# A nanobody against a bacterial YlxP-like protein

The starting design is a nanobody (VHH) that lies against strands and neighboring loops of a bacterial YlxP-like protein, mainly through CDR2 and CDR3. Every structure and binding outcome described here is computed rather than measured.

Target sequence: MIIGVLTLELYIPQSQSLKEKRMVLKSITEKIKHNYNVSIAEVGNQNLWQRSTLALAAVSLKKDDIEKVFAKIENIIEQNGNVLITERFKEFI

Starting design: EVQLVESGGGLVQPGRSLTLSCAASGFTFSTSLMGWYRQAPGKQRELVALIRRSQTFYADSVKGRFTISRDNAKNSIYLQMNSLRPEDTALYYCAKVDLGYYDTENRPKPYWGQGTQVTVSS

Co-folded model of the target and the binder:
């Protein structure tokens, strides 16, 4: 059993409130959860209008399967058009 | 110190194209969040486009018409502006965005260049 954790630092350039940030994050997280079996939470920068730290977790028998899922998720976020990924960190347990 | 020098502004007719350039120095360019902002007379400075590594962002008003790019070998970013409209008339600023700093409106505060004027008029 392998647990993968992906931590993403996001910048949301046109968000002008926490409500607008939450709407952008909801759109992204709902699309990810619809397509992939992962846990997602905002774990940092909750009080900033234009920053967010998202953590994602997945479990599998193979590390490669988790890496493929994370790569597809990063692509969904990058293709959103409202956010930039500024940092990423992966860890496997 | 951060230095940003814009060029390429001018007077153009509606529907034409311009390319803006910004030469940067005084920081690690290849990993920095860079972009273009503009300020029309009587308006606040607004975000036009951002670039970091291969990721880009565009304001809705310029999507499909403007393209931001960069050349790490020249420490430069560019803004290709196509299908220019009179409402694109503004002073265009190159920017380095410091995400570790936020102003009183809870937004990152950029380092600015001097600006280059773009005027779209017949």

Numbering is sequential along each chain and follows no antibody scheme. Target residues are labelled as such; all others are the binder's.

In CDR2, R52 and Q55 hydrogen-bond to the backbone of the target's L84–R88 strand, while L50 and F57 cover target P13 and L84. Framework L47 also meets target P13. L33, L50, L99 and P108 gather around target Y11, and CDR3 extends along target N47–R51. Each mutant is compared with the working design, the best so far, which is initially this one.

## CDR2 and CDR3 across the site

The first mutant is Q55W/Y102D/P108W. Q55 lies against target L84 and I85 and bonds to the latter's backbone, Y102 touches target L48 and R51, and P108 touches target Y11 and Q50. The mutant ranks far lower. It cannot be placed reliably on the target, so contacts offer no explanation.

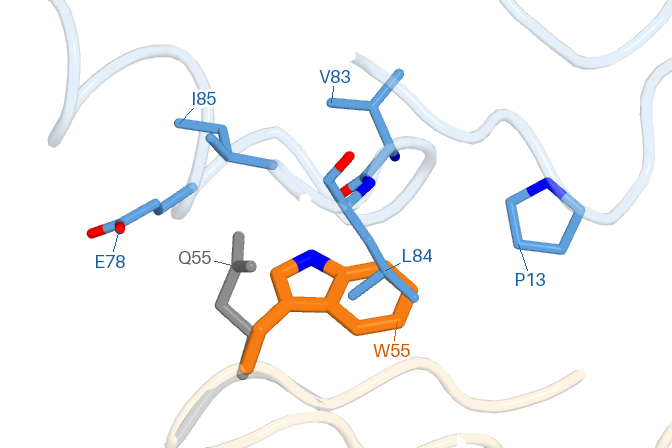
Q55W laid onto the earlier pose near target L84 and I85, with the old side chain gray, the new one orange and target residues blue. Each close-up shows one of several predicted models, with close polar atoms joined by dashes; the text follows the consensus of the predictions, so the two can differ.

F57Y/L99W/Y102T changes Y102 along with F57, which covers target P13, Q14, N82 and L84, and L99, which touches target Y11 and R51. It underperforms in silico. Y57 hydrogen-bonds to target Q14 but leaves target L84, W99 lacks leucine's backbone bond to target R51, and T102 finds no lasting partner. N106 and R107 also lose contacts, suggesting that CDR3 sits less well.

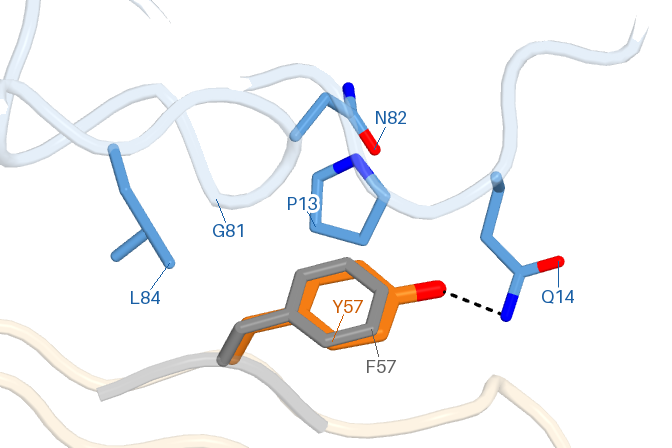
F57Y near target P13, Q14 and L84.

L99Y/Y102R/N106T alters the same two CDR3 positions plus N106, which rests on target L48 and W49 and bonds to the backbone of target N47. This mutant ranks much lower. With no dependable pose, the cause stays open.

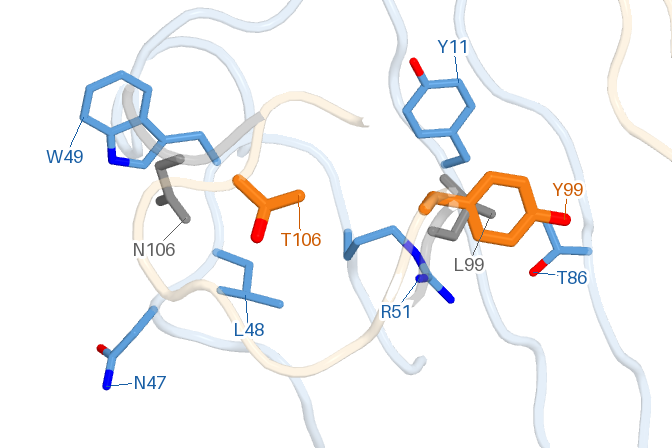
L99Y and N106T near target Y11, L48, W49 and R51.

Q55I/A59T replaces the glutamine on target L84 and I85 and an alanine that grazes target Q14. The pair ranks lower. T59 gains a hydrogen bond to target Q14, and Y102 to target R51, but I55 only brushes target L84. An isoleucine side chain cannot hydrogen-bond to the strand, a loss that probably outweighs the gains.

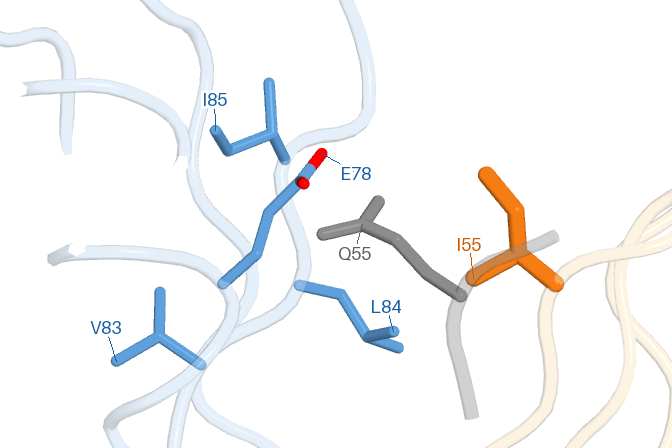
Q55I near target E78, L84 and I85.

F57T/L99I puts β-branched residues in place of the ring over target P13 and the leucine against target Y11 and R51. In silico, it underperforms. T57 keeps target L84 and bonds to the backbone of target G81, but leaves target P13, Q14 and N82. I99 meets target Y11 and T86 and retains the backbone bond to target R51. Uncovering the nonpolar proline ring may be part of the cost.

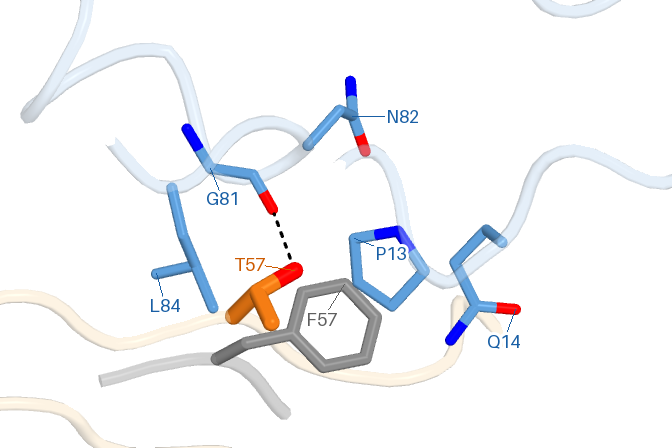
F57T near target P13, G81 and L84.

In R52S/Y102S/R107E, the outgoing R52 contacts target T86 and forms a salt bridge with target E87, Y102 touches target L48 and R51, and R107 touches target Q50. The ranking is about level, so the working design stays. S52 and E107 make only faint contact, but hydrogen bonds appear from the S102 and G100 backbones to target R51, and from Q55 to the backbone of target V83. Either these compensate, or the original side chains contribute little.

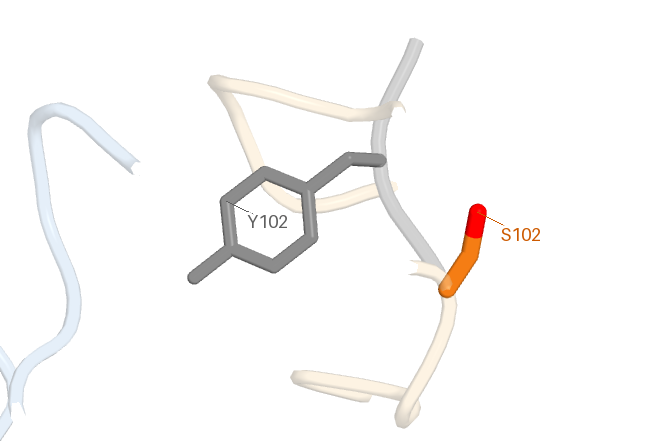
Y102S with the old binder laid onto the new pose and no target residue close enough to draw.

T56N/L99N introduces amides where threonine skims target L84 and leucine lies against target Y11 and R51. It underperforms by a wide margin in silico. No trustworthy pose emerges, though a small polar group may be a poor partner for the target's tyrosine ring.

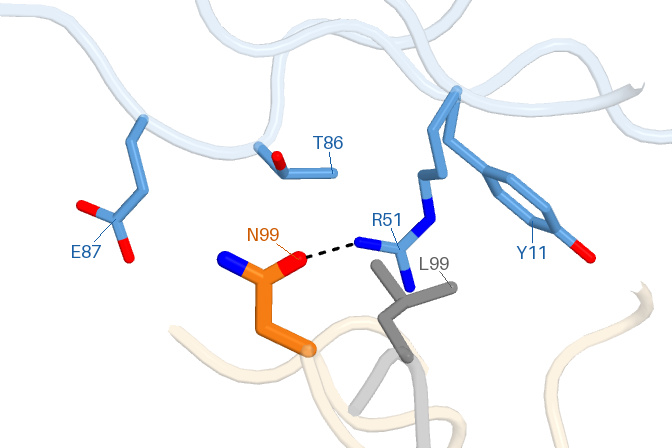
L99N near target Y11, R51 and T86.

## The target's L84–R88 strand and nearby loops

R52F/N106D exchanges the arginine at target T86 and E87 and the asparagine at target N47–W49. The mutant ranks higher and becomes the working design. F52 rests on target T86 without arginine's polar bonds, D106 has no stable contact, and Y102 leaves the target. An aromatic ring may suit the threonine's methyl group, but these mostly lost contacts do not explain the gain.

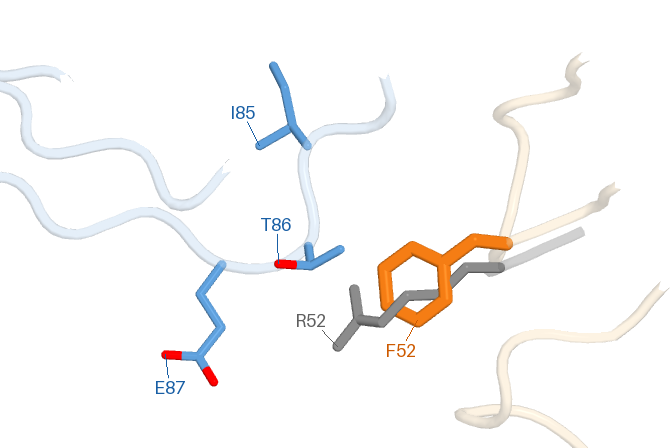
R52F near target I85, T86 and E87.

Next is L33I/F57H/L99K. At this stage L33 touches target Y11, F57 covers target P13, Q14 and N82, and L99 spans target Y11, R51 and T86. The result ranks lower. I33 keeps its partner and H57 hydrogen-bonds to target Q14 and G81, but K99 retains only target T86. Lysine's positive charge is plausibly unwelcome beside target R51.

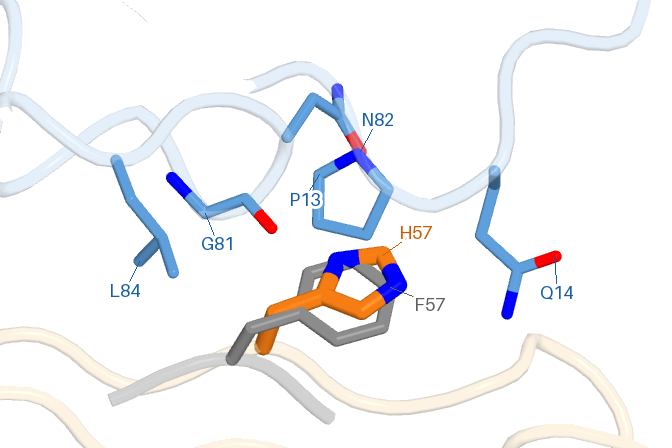
F57H near target P13, Q14 and G81.

R53E/Y102G changes two residues that currently have no lasting target contact. It outperforms the working design in silico, and both substitutions are carried forward. E53 forms a salt bridge with target R88, while G102 just grazes target R51. The new charge pair is a likely reason, although removing an idle tyrosine may also help.

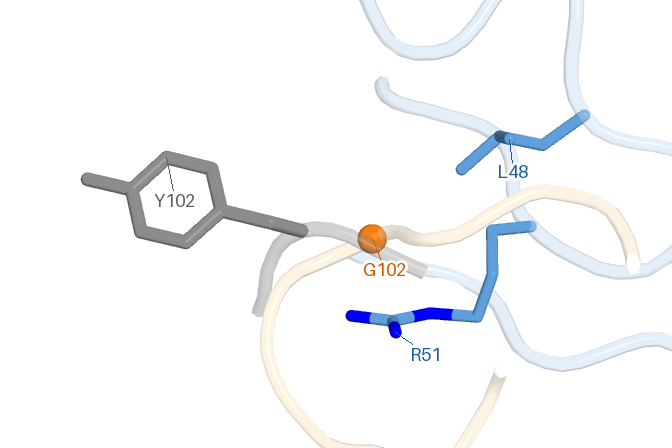
Y102G near target L48 and R51.

## Around target Y11 and R51

V97E/G100P replaces residues in light contact with target Y11 and R51, respectively. This mutant ranks lower. P100 lies against target R51, but L99 loses its backbone bond there, and E97 has no stable partner. Either the added charge or proline's rigidity could disturb the loop.

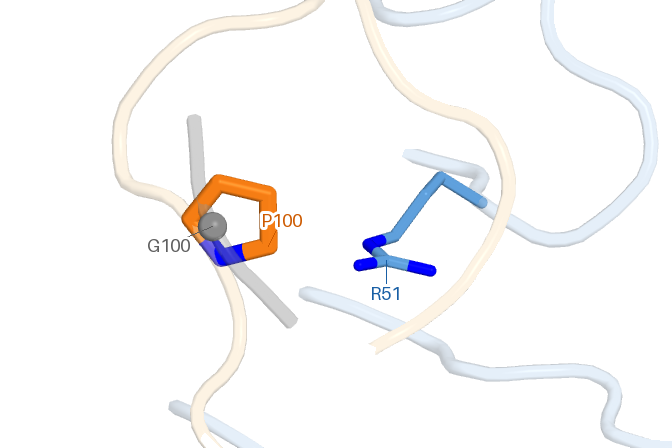
G100P near target R51.

Y58K/V97E changes the same valine beside target Y11, now with a tyrosine that makes no persistent contact. It also underperforms in silico. K58 stays unengaged and E97 merely brushes target Y11, so the contacts reveal little. Suspicion falls on the shared V97E, since a carboxylate is costly to shield from water, but neither mutant isolates it.

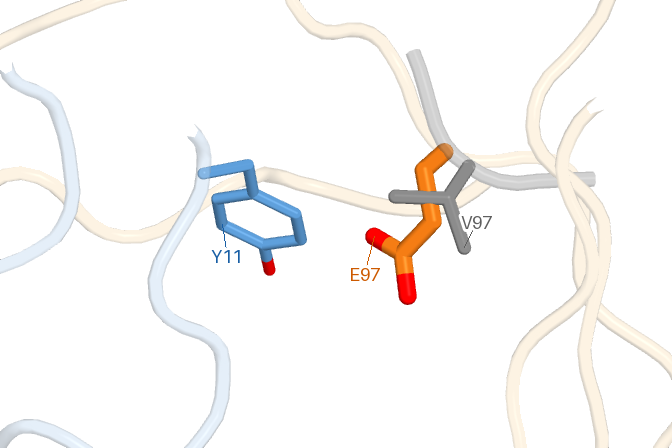
V97E near target Y11.

F52R/G100L/G102Y replaces the ring on target I85 and T86 and two glycines that skim target R51. It ranks far below the working design. R52 bonds to the backbone of target T86 and Y102 to target R51, yet L100 is unengaged and E53 loses its salt bridge with target R88. Arginine next to E53 may compete for the acid or repel its partner.

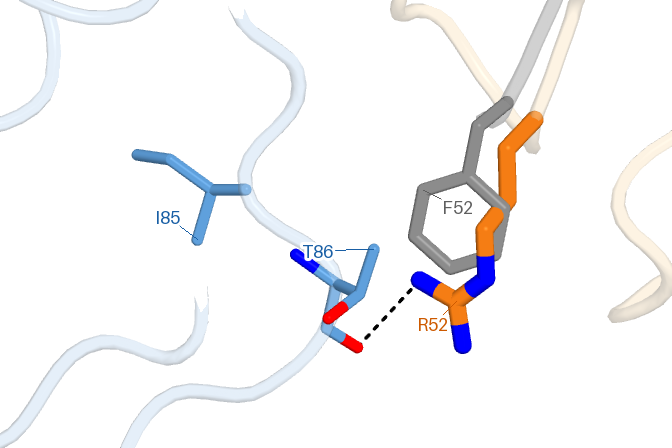
F52R near target I85 and T86.

## CDR2 over target P13 and L84

F57V/G100P changes the ring over target P13, Q14 and N82 and the glycine near target R51. The rank is essentially unchanged, and the mutant is not kept. V57 nestles among target P13, N82, V83 and L84, while L47 and the Y58 backbone reach target Q14. P100 makes a backbone bond to target R51 as L99 loses its own and leaves target T86. Gains around CDR2 may offset losses in CDR3.

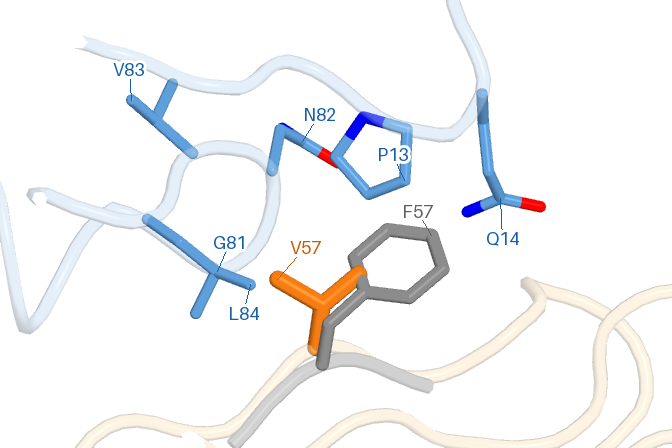
F57V near target P13, N82, V83 and L84.

F52Y/E53D/Q55N alters the ring on target I85 and T86, the acid paired with target R88, and the amide against target E78, L84 and I85. In silico, the mutant underperforms heavily. Y52 bonds to the backbone of target T86, but D53 loses the salt bridge and N55 keeps only target E78. Aspartate and asparagine are each a methylene shorter than their predecessors and probably cannot reach the strand.

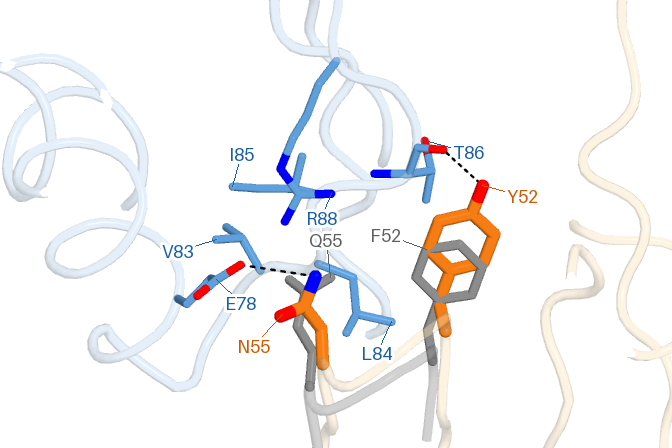
Q55N and F52Y near target E78, I85, T86 and R88.

In L33I/F57V/P110I, the outgoing L33 touches target Y11, F57 covers target P13, Q14 and N82, and P110 has no regular partner. The mutant ranks higher and becomes the working design. V57 again fits among target P13 and N82–L84, I33 and F52 reach target L84, and L47 meets target P13 and Q14. I110 remains unengaged, L50 leaves target Y11, and L99 loses its backbone bond to target R51. Closer nonpolar packing around target L84 may explain the gain, though no single substitution can take the credit.

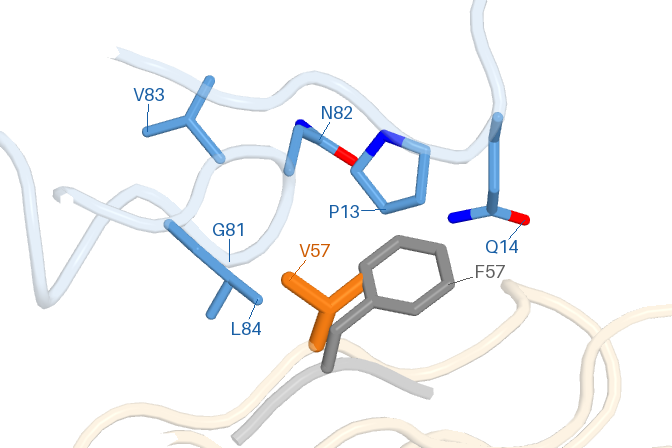
F57V near target P13, Q14, V83 and L84.

## The whole interface

The best design overall carries L33I/R52F/R53E/F57V/Y102G/N106D/P110I. It ranks far higher than the start, and its interface is predicted with confidence.

Final design: EVQLVESGGGLVQPGRSLTLSCAASGFTFSTSIMGWYRQAPGKQRELVALIFESQTVYADSVKGRFTISRDNAKNSIYLQMNSLRPEDTALYYCAKVDLGYGDTEDRPKIYWGQGTQVTVSS

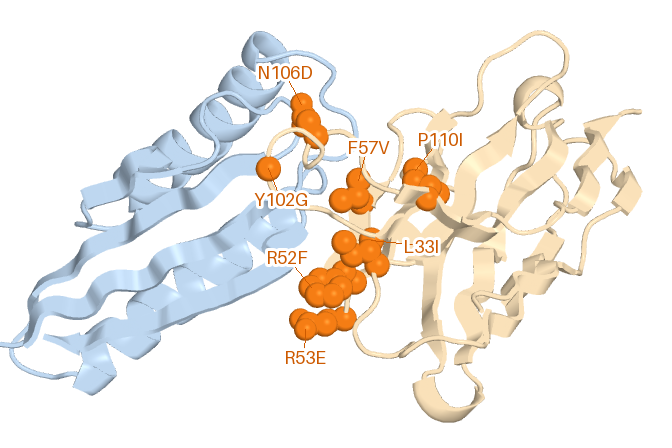
The final complex, with the target pale blue, the binder pale orange and side chains that differ from the start as orange spheres.

Because substitutions always come in groups, preferences at single positions are inferences. The predictions favor nonpolar cover over target P13 and L84–T86, supplied by I33, L47, L50, F52 and a compact V57. Beside this patch they favor polar side chains with enough reach: Q55 for the backbone of target I85, and E53 for target R88.

In CDR3, they favor aliphatic V97 and L99 against target Y11. Every mutant that replaces L99 ranks lower, whether the newcomer is aromatic, branched, polar or charged. In the final model, the G100 backbone bonds to target R51 and D106 to the backbone of target W49 and Q50, while position 102 needs no large side chain.

The predictions argue against shortening E53 or Q55, removing the amide at 55, placing charge at 97 or 99, and returning arginine beside E53. Polar groups at 57 are also doubtful, although they appear only alongside substitutions of L99. On this surface, a new hydrogen bond often fails to raise the rank when nonpolar cover or an anchor on the strand is lost with it.